# Reading a nanobody interface on an aminotransferase

The target is an aminotransferase from Streptosporangiales, possibly a single domain of the enzyme.

Target sequence: MPEYPSQTPSVTVEAVGRKCPIPIIMLAARLHEVPIGAVIAVTADDPAAHADIPAWCRMKMHEFVTERPLGRGSAFHIRRMY

Starting nanobody (VHH): EVQLVESGGGLVQPGGSLTLSCAASGFTDSFWYMAWYRQAPGKKRELVAGIDDNGYADYADSVKGRFTISRDNAKNSVYLQMNSLRAEDTAVYYCAAVTYEDDTGEIETYWGQGTLVTVSS

Backbone model:
């Protein structure tokens, strides 16, 4: 059974190796590629991303869904709300 | 006032090449991110390629291996080398430059007027 179908991103923005705010800028640049209500992912390994990505989601009124650890960094899952 | 000016668009045959250029003026610092978008008639604008202030690039899947983005921070300029052009690459190409405000999370994107690329036999 898929673990969380509503958390399955259709687009993944790959920003491992980049430092904040670049992962956030890259996320914003591609957010419109998913439908409203769908999940986009961004991968990042900057330690600041753990705080900065959820904070950005709150400031811009998008839903921070979850953070999934990877071998390097994490995949941050965001639901486009508008 | 920040202004972005694109150049290099034109008519080219399939398999051909073009280089797009974009120069930003009216801003004294480097942009965090510069990018090329394109919009074909009746379609949504899409990201083609982006490049961060350290020179790391990202590409849409449809152009990987064919397009190369680069930037010159001293000139606040961004370039797009387009090779192996196809009919589906026909679009108005827009230059974008991005600033970010830490305190508010605001992203400001400055846009050029666009340059037309037509790929036709």
């Amino acid at each position: 059974m898929p673990e969380y179908p509503s958390q399955t991103p259709s687009v993944t923005v790959e920003a491992v190796g980049r430092k904040c705010p670049i992962p956030i800028i890259m996320l914003a640049a591609r957010l419109h590629e998913v439908p409203i209500g769908a999940v986009i992912a961004v991968t990042a390994d900057d330690p600041a991303a753990h705080a900065d990505i959820p904070a950005w989601c709150r400031m811009k009124m998008h839903e921070f869904v979850t953070e999934r650890p990877l071998g390097r960094g994490s995949a941050f899952h965001i639901r486009r709300m508008y | 006032e920040v202004q972005l000016v694109e150049s290099g668009g034109g008519l080219v045959q399939p398999g051909g090449s073009l280089t797009l250029s974009c120069a930003a003026s009216g801003f004294t610092d480097s942009f965090w991110y510069m990018a090329w978008y394109r919009q074909a008639p009746g379609k949504k604008r899409e990201l083609v390629a982006g490049i961060d202030d350290n020179g790391y690039a990202d590409y849409a899947d449809s152009v990987k291996g064919r397009f190369t983005i680069s930037r010159d921070n001293a000139k606040n300029s961004v370039y797009l080398q387009m090779n192996s052009l196809r009919a589906e690459d026909t679009a108005v190409y827009y230059c974008a430059a991005v600033t970010y405000e830490d305190d508010t999370g605001e992203i400001e994107t400055y846009w050029g007027q666009g340059t037309l690329v037509t790929v036709s036999s």

The site combines a target loop, Val16 to Pro21, with helical residues including Ile22, Ile24, Ile25, Trp56 and Lys60. Numbering is sequential along each chain and follows no antibody scheme.

All structures and effects on binding here come from computation, not from experiment. Each trial makes one change to the incumbent, the best design so far, and is judged against it.

## Trial 1: p.Glu106Asp

Binder Glu106, in CDR3, forms a salt bridge with target Lys60. What happens if the acid is one carbon shorter?

Result: The change is predicted to be tolerated, and the incumbent stays. Aspartate keeps the bridge, so either length appears to reach.

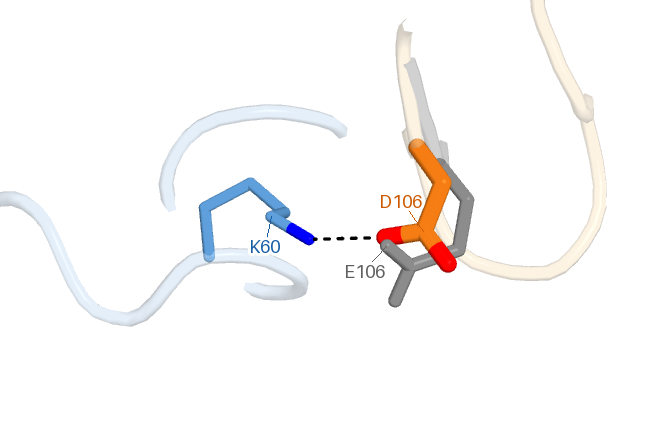
The p.Glu106Asp change beside target Lys60, with the old side chain gray, the new one orange and target residues blue. Here and below, any dashes link polar atoms that lie close in one sampled model; a bond that most other predictions lack is treated as absent in the text.

## Trial 2: p.Asp102Tyr

Binder Asp102, in CDR3, has no consistent target contact. How does tyrosine fare here?

Result: This is a predicted gain, and the variant becomes the incumbent. Tyr102 only grazes the target's Asp52 and Met59. Elsewhere, binder Asp58 gains a salt bridge to target Arg18, and binder Tyr100 meets target Ile24. Binder Tyr33 leaves target Ile25 and Met26, and binder Arg45 loses a backbone hydrogen bond with target His32. The benefit may come from this wider resettling.

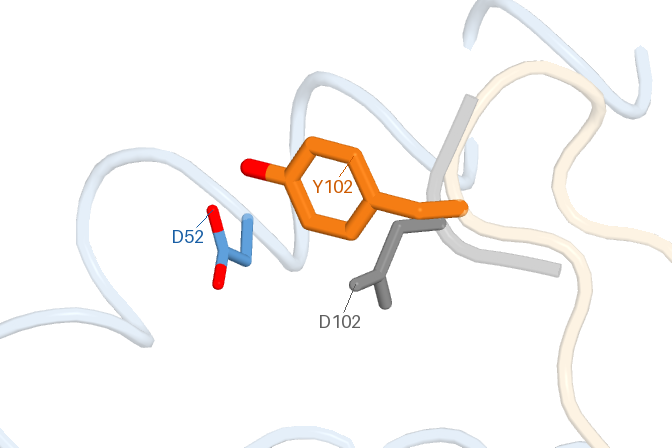
The p.Asp102Tyr change, with target Asp52.

## Trial 3: p.Tyr56Phe

Binder Tyr56, in CDR2, lies against target Arg18. Does its hydroxyl matter?

Result: Removing it is computed to be neutral, leaving the incumbent in place. Phe56 still rests on Arg18, suggesting that the ring supplies the contact.

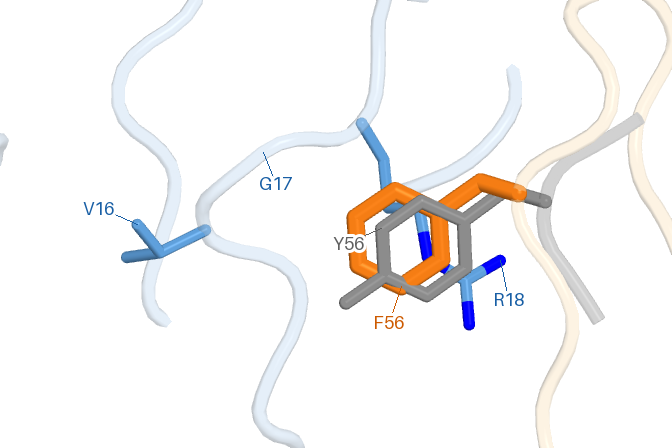
The p.Tyr56Phe change, with target Val16, Gly17 and Arg18.

## Trial 4: p.Phe31Ile

Binder Phe31, in CDR1, makes no lasting contact with the target. What follows from trading its ring for a branched chain?

Result: A large predicted gain makes this the new incumbent. Ile31 has no regular partner either, and binder Tyr100 loses touch with target Ile25. The contacts do not explain the improvement.

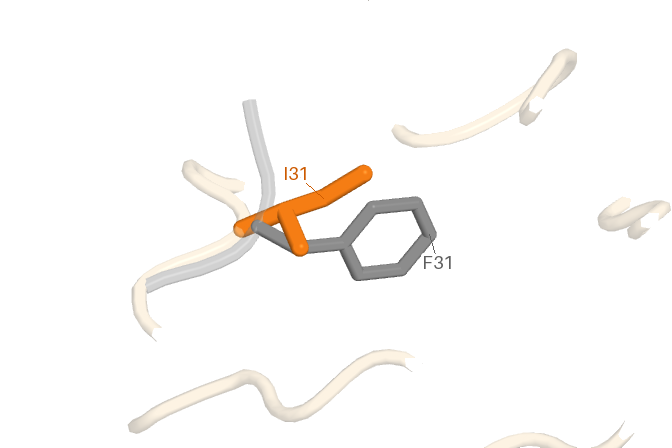
The p.Phe31Ile change, with no target residue near enough to draw.

## Trial 5: p.Asn54Asp

Binder Asn54, in CDR2, brushes target Lys19. What does an acid of similar shape do?

Result: It is predicted to be advantageous and is carried forward. Asp54 also only brushes Lys19, while binder Trp32 loses contact with target Ile25. Opposite charges attract without close packing, which may account for the gain.

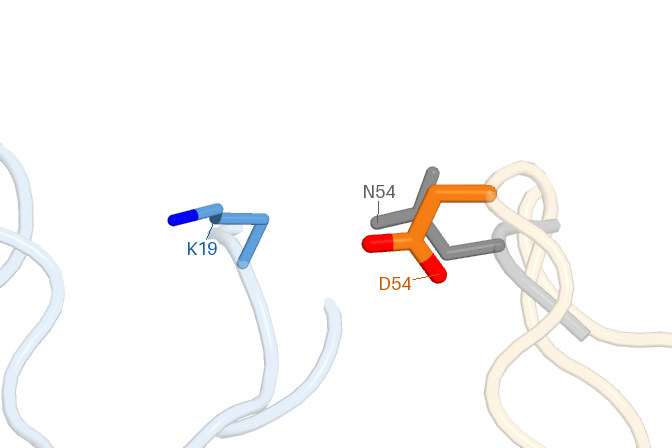
The p.Asn54Asp change, with target Lys19.

## Trial 6: p.Tyr56Met

Binder Tyr56 now covers target Gly17 and Arg18. Can flexible methionine do the same job?

Result: The change is computed to be strongly unfavorable, so tyrosine stays. Met56 touches Arg18 but not Gly17, and binder Trp32 regains target Ile25. A thin chain probably covers this loop less well than a flat ring.

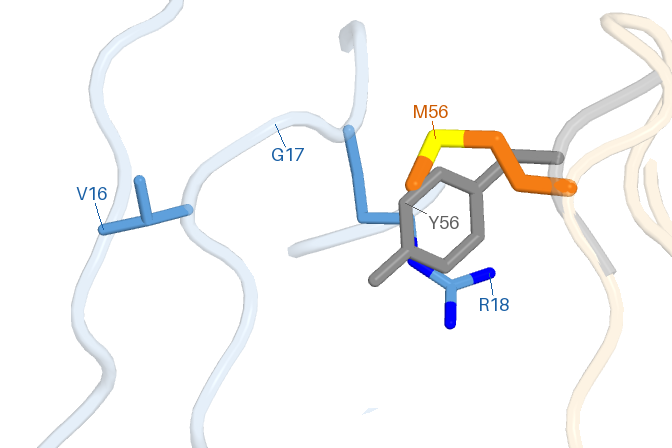
The p.Tyr56Met change, with target Val16, Gly17 and Arg18.

## Trial 7: p.Tyr56Asp

Of binder Tyr56's partners, target Gly17 and Arg18, the second is positively charged. How does an acid compare with the ring?

Result: Aspartate brings a large predicted loss and is dropped. It contacts Arg18 without forming a salt bridge and misses Gly17, while binder Trp32 again meets target Ile25. Charge apparently cannot replace the ring's surface.

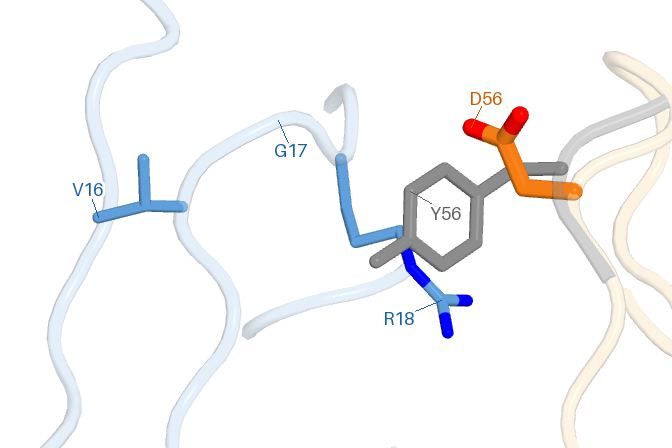
The p.Tyr56Asp change, with target Val16, Gly17 and Arg18.

## Trial 8: p.Asp52Glu

Binder Asp52, in CDR2, makes a salt bridge with target Arg18 and sits against target Ile22. What does one extra carbon do?

Result: It is expected to hurt badly, and the incumbent stands. Glu52 retains both interactions and also presses against Arg18, so lost contacts are not the explanation. The longer chain may fit only with strain.

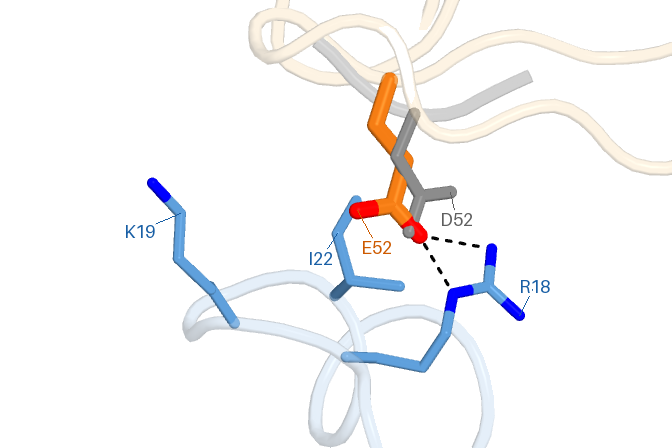
The p.Asp52Glu change, with target Arg18, Lys19 and Ile22.

## Trial 9: p.Asp52Leu

Binder Asp52 has a charged partner, target Arg18, and a nonpolar one, target Ile22. Does leucine suit this mixed setting?

Result: Leucine is predicted to be severely damaging and is not kept. The variant cannot be placed reliably on the target, so its contacts are unknown. Removal of the salt bridge is a plausible cause.

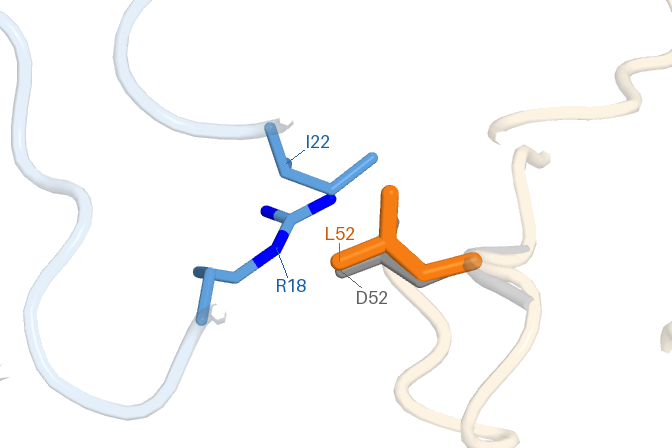
The p.Asp52Leu variant laid onto the earlier design's pose, with target Arg18 and Ile22.

## Trial 10: p.Asp52Ile

What if isoleucine, which branches nearer the backbone, replaces binder Asp52 beside target Arg18 and Ile22?

Result: The predicted loss is large, and aspartate remains. Again no trustworthy binding arrangement emerges. Together, the three replacements suggest that this position needs both negative charge and a short reach.

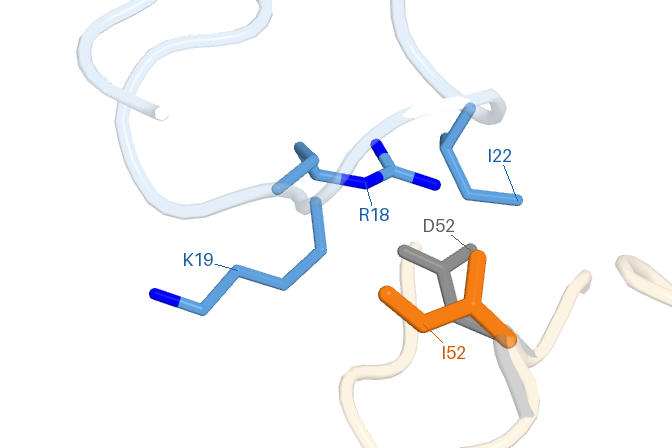
The p.Asp52Ile variant laid onto the earlier design's pose, with target Arg18, Lys19 and Ile22.

## Trial 11: p.Tyr100Lys

Binder Tyr100, in CDR3, nestles against target Pro21, Ile24 and Trp56. Can the long chain of lysine serve there?

Result: Lysine is computed to be highly unfavorable and is set aside. The modelled complex is too uncertain to yield contacts. A charged tip likely suits this nonpolar patch poorly.

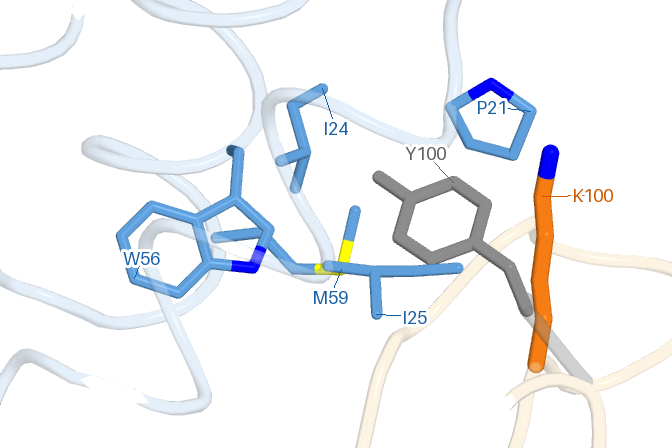
The p.Tyr100Lys change, with target Pro21, Ile24, Ile25, Trp56 and Met59.

## Trial 12: p.Tyr56Gly

Binder Tyr56 lies over target Gly17 and Arg18. What happens with no side chain at all?

Result: A large predicted loss leaves the incumbent unchanged. Gly56 scarcely reaches Arg18. Since only phenylalanine is a tolerated replacement, an aromatic ring seems to be what counts.

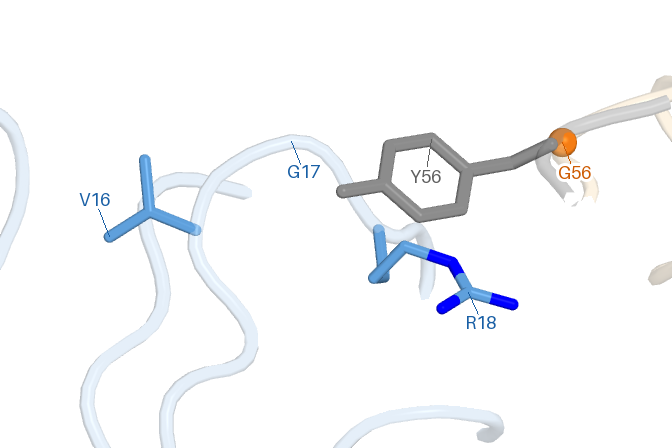
The p.Tyr56Gly change, with target Val16, Gly17 and Arg18.

## Trial 13: p.Trp32Met

Binder Trp32, in CDR1, leans on target Pro21. How does a slimmer nonpolar residue perform?

Result: Methionine is expected to hurt substantially, so tryptophan is retained. Met32 touches target Pro21 and Ile25, and binder Tyr100 also regains Ile25. Aromatic rings often stack well on proline, and the added contacts may not make up for losing one.

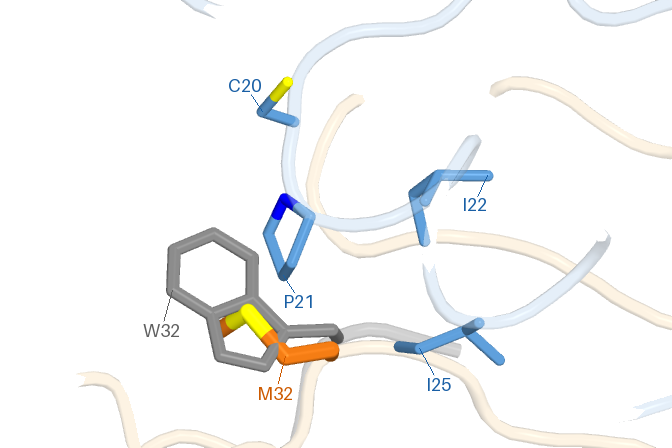
The p.Trp32Met change, with target Cys20, Pro21, Ile22 and Ile25.

## Trial 14: p.Asp58Glu

Binder Asp58, in CDR2, pairs its charge with target Arg18. Does length matter for this acid?

Result: Predicted binding is about the same, and the incumbent holds. Glu58 preserves the salt bridge, perhaps because it has more room than a glutamate at binder position 52.

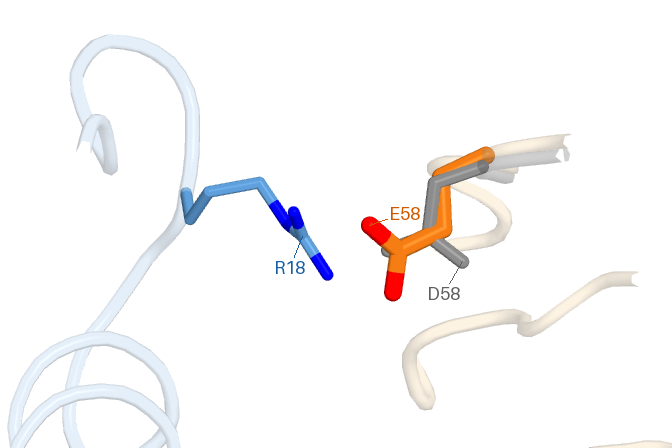
The p.Asp58Glu change, with target Arg18.

## Trial 15: p.Val98Ile

Binder Val98, in CDR3, abuts target Ile25. What comes of a slightly bigger branched side chain?

Result: The change is predicted to be very damaging and is discarded. Ile98 still meets Ile25, so the contacts offer no clear reason. Crowding is one possibility.

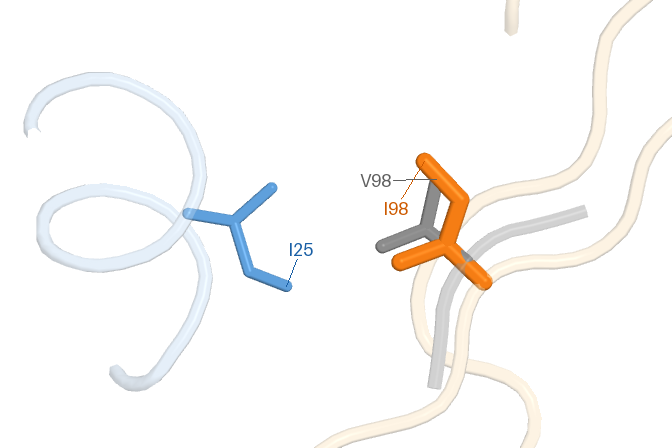
The p.Val98Ile change, with target Ile25.

## Trial 16: p.Tyr100Ser

Binder Tyr100 spans target Pro21, Ile24 and Trp56. Is serine, a smaller residue that also bears a hydroxyl, enough?

Result: Serine gives a large predicted loss and is not adopted. Its placement on the target is unresolved. As with lysine, the likely cost is the broad ring that covers this patch.

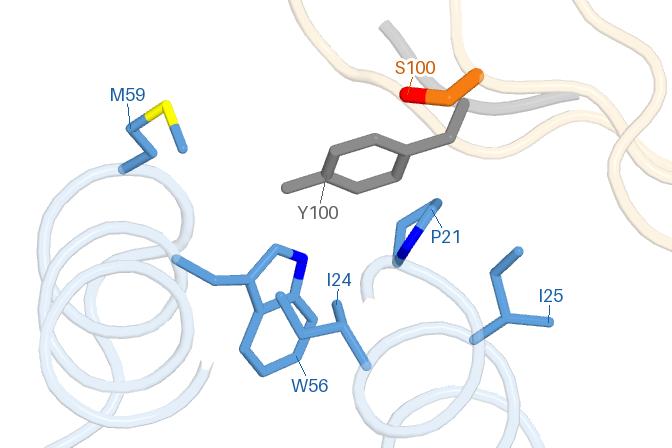
The p.Tyr100Ser variant laid onto the earlier design's pose, with target Pro21, Ile24, Ile25, Trp56 and Met59.

## Trial 17: p.Ile107Tyr

Binder Ile107, in CDR3, contacts target Ile24 and Ile25. What does a bulkier aromatic residue bring?

Result: Tyrosine is predicted to be tolerated but does not displace the incumbent. On the target it keeps Ile25 and trades Ile24 for Ala28 and Ala29, while binder Tyr100 regains Ile25. These shifts may roughly cancel.

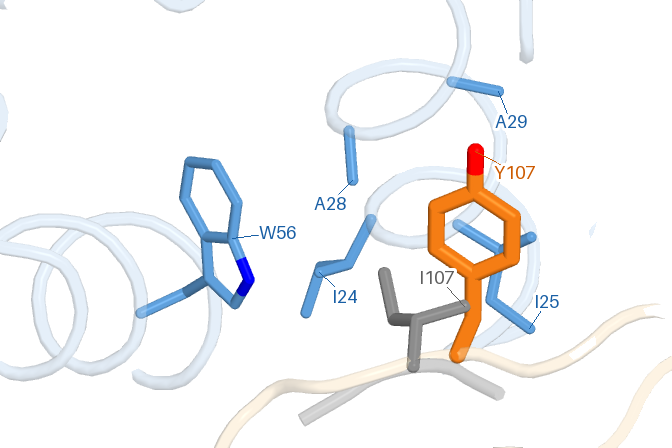
The p.Ile107Tyr change, with target Ile24, Ile25, Ala28, Ala29 and Trp56.

## The design with p.Phe31Ile + p.Asn54Asp + p.Asp102Tyr

The best design overall carries these three changes. It shows a large predicted gain over the start and a confidently modelled interface, in which binder Tyr102 rests against target Pro21.

Final sequence: EVQLVESGGGLVQPGGSLTLSCAASGFTDSIWYMAWYRQAPGKKRELVAGIDDDGYADYADSVKGRFTISRDNAKNSVYLQMNSLRAEDTAVYYCAAVTYEYDTGEIETYWGQGTLVTVSS

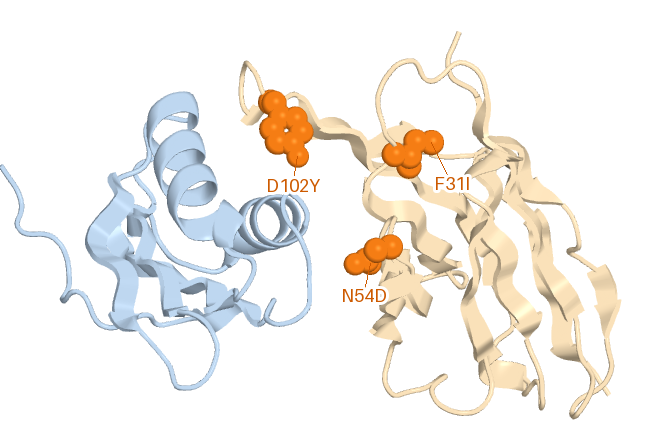
The whole final complex, with the target pale blue, the binder pale orange and the side chains that differ from the start as orange spheres.

## What does this target want from a binder?

Around target Arg18 and Lys19, the predictions favor acids and a ring in CDR2: aspartate specifically at binder position 52, either acid at 58, aspartate over asparagine at 54, and tyrosine or phenylalanine at 56.

Over the target's nonpolar Pro21, Ile24, Ile25 and Trp56, they favor binder Trp32, Tyr100 and a compact Val98, with isoleucine or tyrosine at 107. Binder Gly105 adds a backbone hydrogen bond to target Trp56, and either acid at binder position 106 pairs with target Lys60. Binder Ile31 and Tyr102 are also preferred, though their own contacts explain little.

The predictions argue against removing the binder's rings at 32, 56 or 100, lengthening or neutralizing its Asp52, and enlarging its Val98. At those last two positions, even one added carbon is computed to be costly.